# Nanobody swaps against an HPr-rel-A system PqqD family protein

The target is an HPr-rel-A system PqqD family protein from Sulfuricella.

Target sequence: MRLNQKWQVAAENELLYHSWGDEFVVYNGATGDTHLLGLAAAQVLLKLQQAPADTVSLAEWIAPLQQIEPDDEFVFFIEQILTDFDSLGIIEHTQL

Starting nanobody, numbered sequentially: EVQLVESGGGLVQAGGSLRLSCVASGITLEDEFMAWYRQPPGNERDWVATIFQEQINYADSVKGRFTVSRDNAKNTLYLQMNSLEPEDTATYYCWDLLRNIWGQGTLVTVSS

This is the structural model for those sequences.
């Protein structure tokens, strides 16, 4: 289980969001990369754009919106989304 | 409690204009990813437009005719619809992505 560290959108990124119906696309102006996102991933990223948050807090915030329980399986699902964003350089841990 | 309430729908002749409003309570629209959708009679909801910060995107079918704007002082999202066509007939909804919340919709009918 990860420490209760907070994530934030990496400071150097300038994210441009587009949607086409139910599909969400983010363009990263710093890298030139384009990413296709599902609803939950889009919600995670937009929440982090508003304020830093840790994995459990994100899961507890999003689960009610999806009418599910923030059980261990859902927390793991959110963790995978965060891990993917981290590997892409979109998000980072806060400095403190 | 977060609520979105659309208004401004009505009957209009082809070529006419309408402005729809979506008044939000319980959230501050300035920071939200918001969208307009429409549901033509007997069909599924279709995406119309999206607004987040300074970024606005439109469906190809409405580009150049529809304009999204936001009035932060009134916490209201607008959809200005010009050069309306009968195919624009639908119930129009606003949507908040972060909370996955829809308004109840406002009916727009465009007569030939």
């Amino acid at each position: 289980m990860r420490l209760n560290q907070k994530w934030q959108v990496a400071a150097e990124n300038e994210l441009l969001y587009h949607s086409w119906g139910d599909e969400f696309v983010v363009y990263n102006g710093a890298t030139g990369d384009t990413h296709l996102l599902g609803l939950a991933a889009a919600q995670v990223l937009l929440k982090l754009q508003q304020a830093p948050a840790d994995t459990v807090s994100l899961a507890e915030w999003i689960a009610p919106l999806q009418q599910i329980e923030p059980d261990d399986e859902f927390v793991f699902f959110i963790e995978q989304i965060l891990t993917d964003f981290d590997s892409l350089g979109i998000i980072e841990h806060t400095q403190l | 409690e977060v609520q979105l309430v659309e208004s401004g729908g009505g009957l209009v002749q082809a070529g006419g204009s309408l402005r729809l409003s979506c008044v939000a309570s319980g959230i501050t629209l300035e920071d939200e990813f918001m969208a307009w959708y429409r549901q033509p009679p007997g069909n599924e909801r279709d995406w119309v437009a999206t607004i987040f910060q300074e970024q606005i995107n439109y469906a190809d079918s409405v580009k150049g005719r529809f304009t999204v704007s936001r009035d932060n002082a009134k916490n209201t999202l607008y959809l200005q619809m010009n050069s309306l066509e009968p195919e624009d007939t639908a119930t129009y909804y606003c949507w908040d992505l972060l909370r996955n919340i829809w308004g109840q919709g406002t009916l727009v009918t465009v007569s030939s």

All structures, and all verdicts on whether a swap strengthens, weakens or maintains binding, are computed rather than measured.

## Step 1: F33V + Y58L

What happens when aromatic residues in the binder's CDR1 and CDR2 become smaller aliphatic ones?

Prediction: The pair is expected to hurt. Neither version docks reliably, so contacts cannot say why. The starting design remains the parent, the best so far.

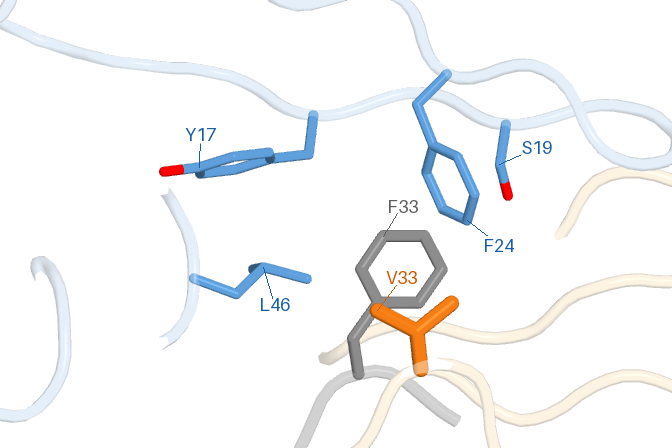
F33V near target Y17, S19, F24 and L46, with the old side chain gray, the new orange and target residues blue. Each close-up shows one of several predicted models, with close polar atoms joined by dashes; only those that persist from model to model count as bonds in the text.

## Step 2: T50I + L97F

How do larger hydrophobic residues in CDR2 and CDR3 fare?

Prediction: Predicted affinity decreases, and both swaps are dropped. The added bulk brings no dependable pose to interpret.

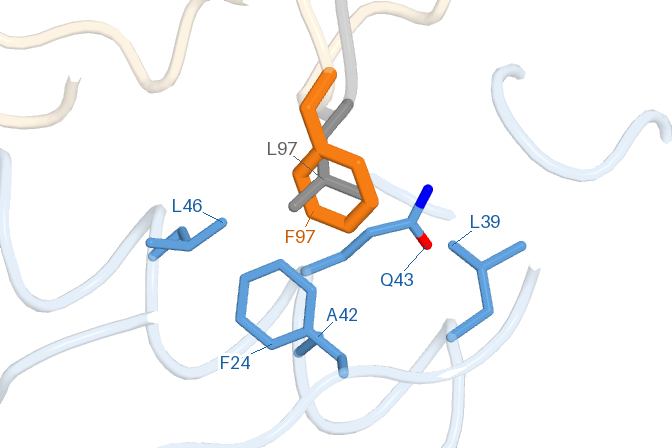
L97F near target F24, L39, A42, Q43 and L46.

## Step 3: N57D

What does a negative charge at this CDR2 position do?

Prediction: Predicted affinity holds about steady. Unlike the parent, the variant has a defined pose, with D57 hydrogen-bonding to and resting against target H18. The swap is not kept.

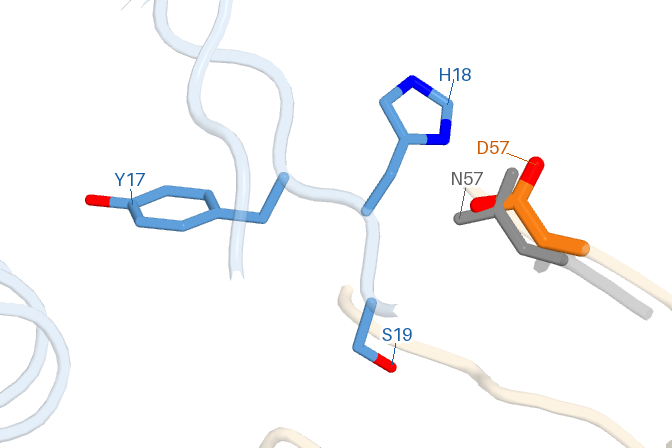
N57D beside target Y17, H18 and S19.

## Step 4: F33I + T50V + W95D

What follows from branched aliphatic residues in CDR1 and CDR2, with aspartate replacing a CDR3 tryptophan?

Prediction: This variant is predicted to bind worse and is discarded. Trading a large ring for a charge could cost hydrophobic surface, but the pose is too uncertain to tell.

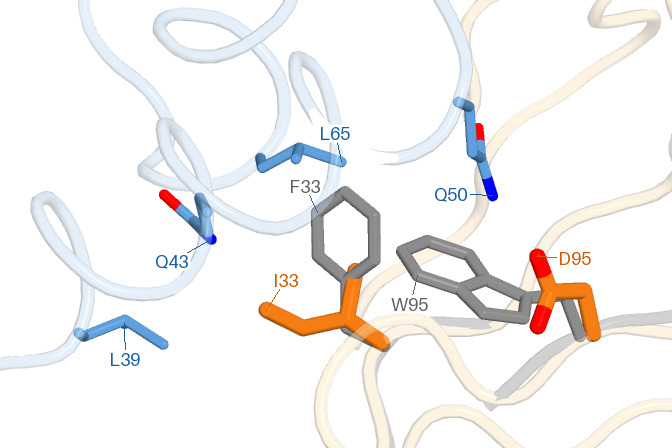
F33I and W95D with target L39, Q43, Q50 and L65, the old binder overlaid on the new pose.

## Step 5: D31P + F33I + L98I

How does a CDR1 proline combine with isoleucines in CDR1 and CDR3?

Prediction: The trio is expected to hurt. Proline and isoleucine both restrict the backbone, but no reliable pose links that to the result. The parent stays.

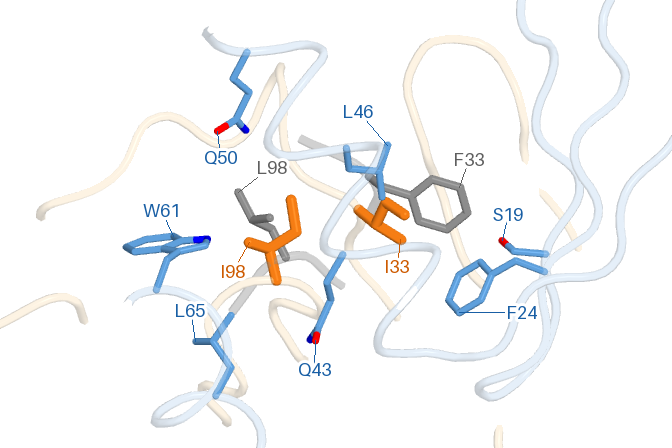
L98I and F33I with target F24, Q43, L46, W61 and L65.

## Step 6: L97F + N100G

What if CDR3 gains a ring and a flexible glycine?

Prediction: Predicted affinity decreases, again without trustworthy contacts. Both variants carrying F97 have lost ground, though neither tests it alone. The parent is unchanged.

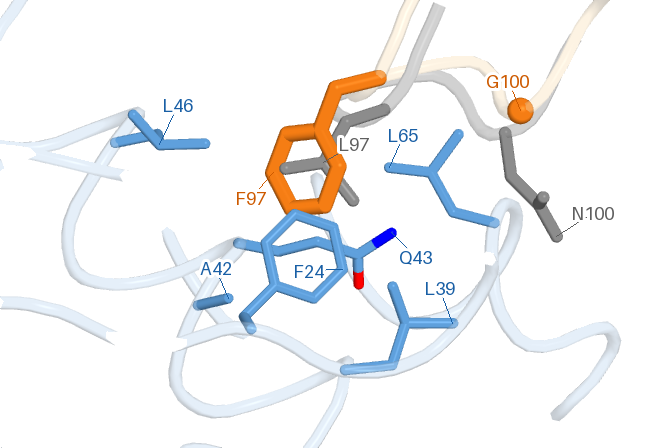
L97F and N100G with target F24, L39, Q43, L46 and L65.

## Step 7: T50S + F52I + Q55N

What comes of trimming three CDR2 side chains?

Prediction: The variant is predicted to bind better and becomes the parent. A defined pose now places CDR2 along a target strand. Binder S50 hydrogen-bonds to target S19, while I52 lies against target Y17 and F24. Binder N55 bonds to the backbone of target Y17 and touches H18. Smaller side chains may let the loop approach the strand, although credit belongs to all three together.

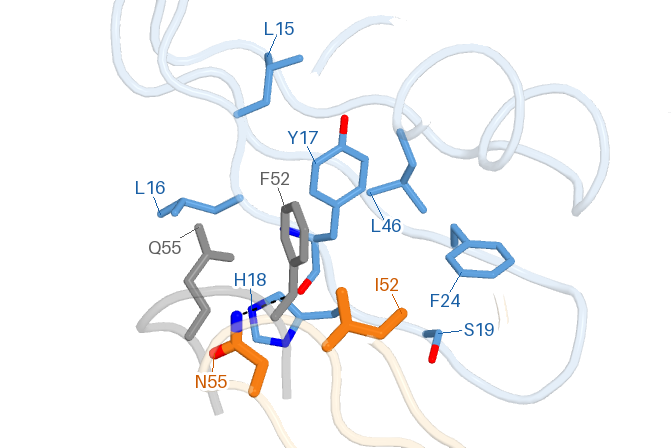
F52I and Q55N beside target L16, Y17, H18, S19 and F24.

## Step 8: Q53Y + L98S

How do a CDR2 tyrosine and a CDR3 serine compare with the parent's residues?

Prediction: Predicted affinity decreases sharply, so neither is kept. In the parent, Q53 hydrogen-bonds to the backbone of target L15 and Y17, and L98 nestles against target L46 and W61. The variant has no reliable pose. Tyrosine probably cannot reproduce the amide's bonds, and serine offers little hydrophobic surface; either could be responsible.

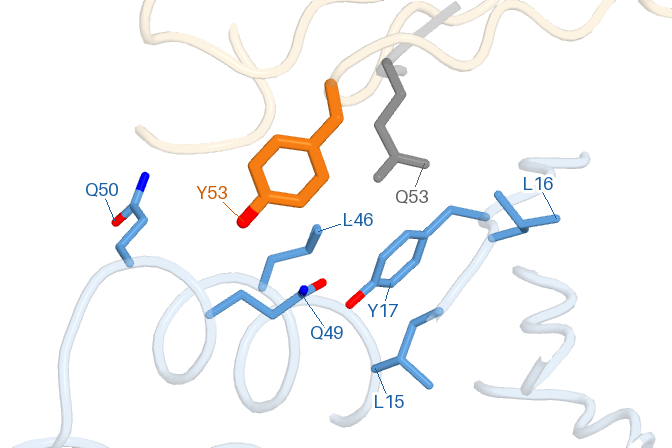
Q53Y near target L15, L16, Y17, L46 and Q50.

## Step 9: N57L + L98K + N100Y

What happens with leucine in CDR2, plus lysine and tyrosine in CDR3?

Prediction: The set is expected to hurt badly and is dropped. The parent's N57 bonds to the backbone of target S19 and touches W20, while its N100 meets target L65. The variant no longer docks convincingly. Leucine's side chain cannot hydrogen-bond, and K98 would bring charge to target L46 and W61, both plausible costs.

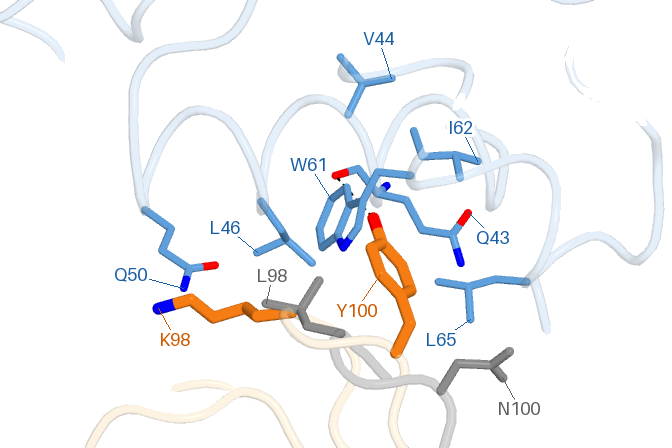
L98K and N100Y with target Q43, L46, W61 and L65.

## Step 10: N100P

What does proline alone do in CDR3?

Prediction: Predicted affinity increases, making this the new parent. Binder N100 touched target L65, whereas P100 reaches both P64 and L65. Binder L97 also gains a backbone hydrogen bond to target Q43, and L98 now leans on that glutamine. The nonpolar ring seems to suit this patch and may hold CDR3 in a useful shape.

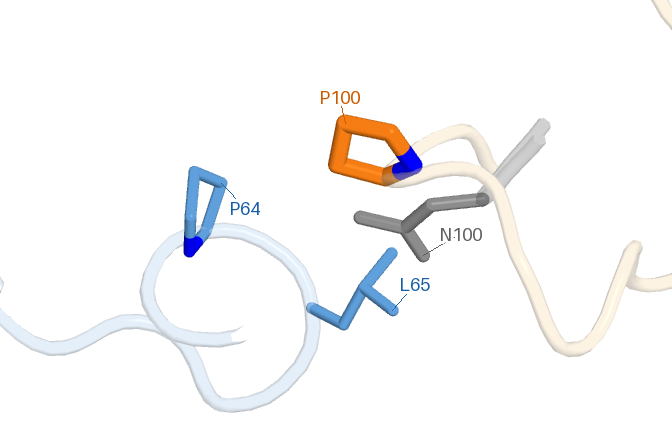
N100P beside target P64 and L65.

## Step 11: N57G

What is the effect of removing this CDR2 side chain?

Prediction: The variant is predicted to bind worse, so N57 stays. It rested on target W20, whereas glycine only grazes target H18 and S19. Contact with target S19 also passes from binder I52 to framework W47. Since aspartate made little difference in an earlier parent, a side chain of about asparagine's size appears useful here.

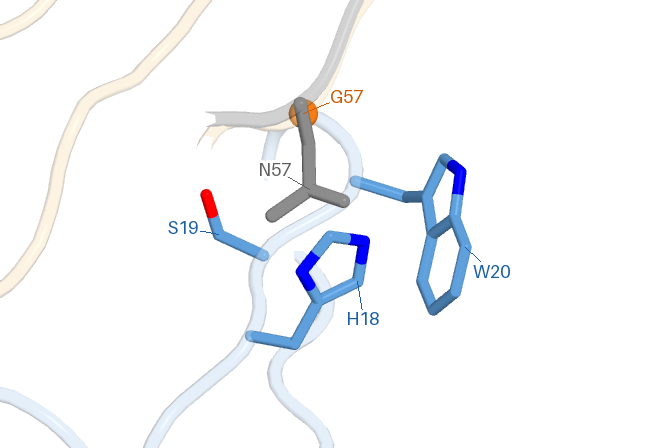
N57G beside target H18, S19 and W20.

## Step 12: N55Q

What if this CDR2 amide is one carbon longer?

Prediction: Predicted affinity is essentially unchanged, and the parent stays. Q55 keeps contact with target H18 and adds L16, but binder positions 55 and 53 both lose their bonds to the backbone of target Y17. Extra packing may offset the lost bonds.

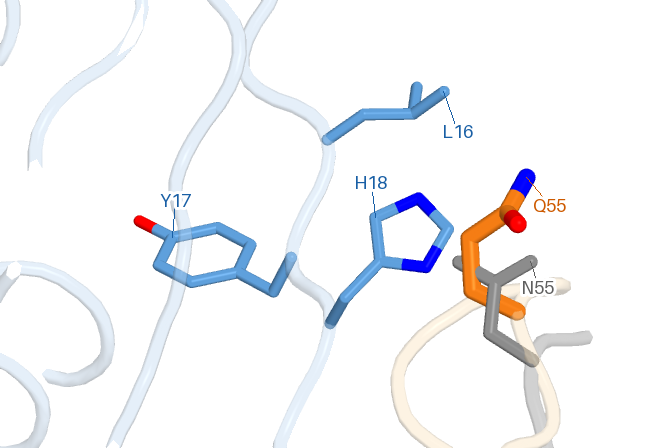
N55Q beside target L16, Y17 and H18.

## Step 13: N55I + L97I

How do isoleucines in CDR2 and CDR3 fare?

Prediction: The pair is expected to help and is carried forward. I55 rests on target L16 and H18, giving up the backbone bond to target Y17, as does binder Q53. I97 keeps its backbone bond to target Q43 but loses leucine's packing against F24 and Q43. Meanwhile, binder D31 gains a backbone bond to target Q50, which binder F33 now touches. The benefit may come from this resettling, and neither swap is isolated.

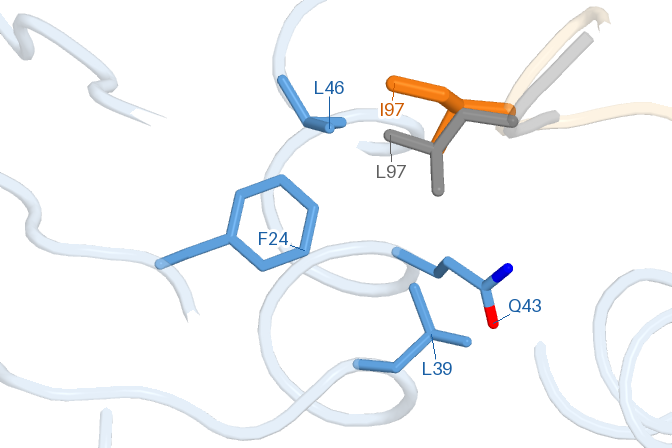
L97I among target F24, L39, Q43 and L46.

## Step 14: F33L + I55N + R99L

What follows from leucines in CDR1 and CDR3, with asparagine back in CDR2?

Prediction: Predicted affinity increases, giving a new parent. Binder F33 met target L46 and Q50; L33 meets S19, F24 and L46, perhaps fitting better between strands and helix. N55 regains its bond to the backbone of target Y17, and binder Q53 adds one to that of L15. Binder D31 and S50 lose their bonds to target Q50 and S19, respectively. Like the arginine before it, L99 only brushes the target. Individual contributions remain unresolved.

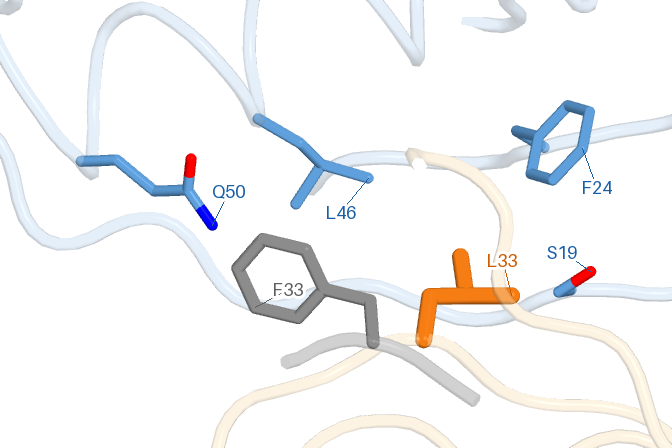
F33L among target S19, F24, L46 and Q50.

## Step 15: E32Y + S50N + L99I

What do a CDR1 tyrosine, a CDR2 asparagine and a CDR3 isoleucine do together?

Prediction: The variant is predicted to bind much worse and is set aside. Y32 preserves glutamate's hydrogen bond to target Q50, N50 adds bonds to target S19, and I99 remains peripheral. However, binder L33 and L98 both lose target L46, and binder N57 loses its bond to target H18. Larger residues may push the binder off its hydrophobic seat, outweighing the new bonds.

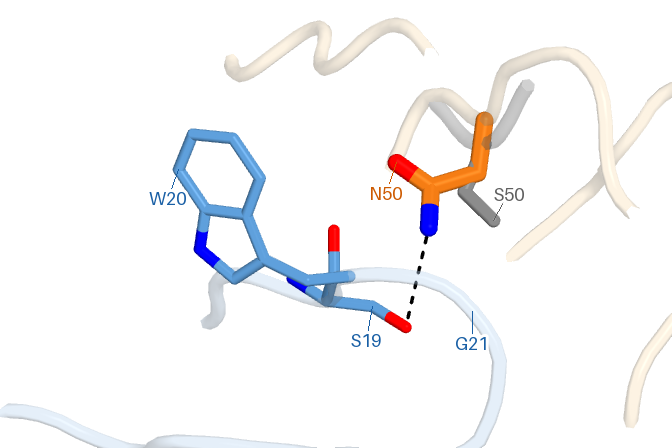
S50N beside target S19, W20 and G21.

## Step 16: E32L + S50I + Q53R

What happens with hydrophobic residues at binder positions 32 and 50, and arginine at 53?

Prediction: Predicted affinity decreases steeply, so the parent stands. No dependable pose remains. Leucine cannot make E32's side-chain bond to target Q50, isoleucine may crowd target S19, and arginine may be too long to copy Q53's bonds to the target backbone.

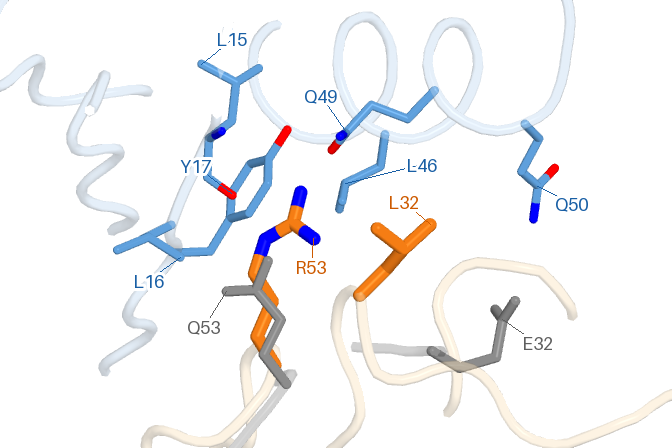
Q53R and E32L with target L15, L16, Y17 and Q50, the variant overlaid on the earlier design's pose.

## What the predictions favor

The best design comes from step 14 and is predicted to bind far better than the start, with a confidently modelled interface. It carries F33L + T50S + F52I + Q55N + L97I + R99L + N100P.

Final sequence: EVQLVESGGGLVQAGGSLRLSCVASGITLEDELMAWYRQPPGNERDWVASIIQENINYADSVKGRFTVSRDNAKNTLYLQMNSLEPEDTATYYCWDILLPIWGQGTLVTVSS

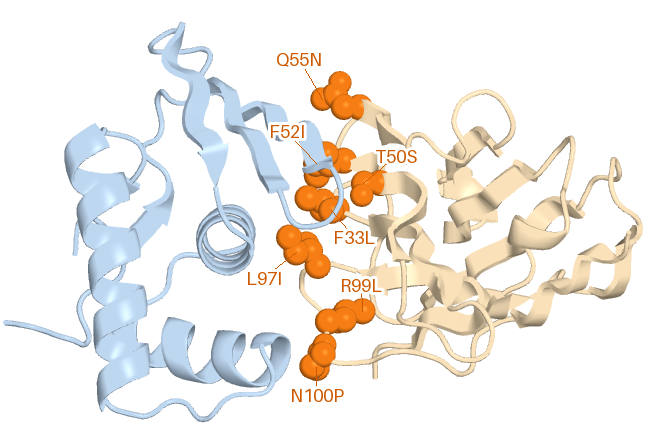
The final complex, with the target pale blue, the binder pale orange and side chains that differ from the start as orange spheres.

Along the target's L15–W20 strand, the predictions favor a compact CDR2: small S50, aliphatic I52, and amides at 53 and 57 that bond to the target backbone. Position 55 is more permissive, accommodating asparagine, glutamine or isoleucine. Binder W47 rests on target W20 and G21.

Around target F24 and the helical L39, L46, W61 and L65, they favor nonpolar side chains: binder L33, W95, I97, L98 and P100. Binder E32 and the backbone of I97 add hydrogen bonds to target Q50 and Q43.

The predictions argue against glycine at binder position 57. More tentatively, since these swaps came in groups, they disfavor residues larger than serine at 50, valine or isoleucine at 33, phenylalanine at 97, bulky replacements for Q53, and polar or charged residues at 98.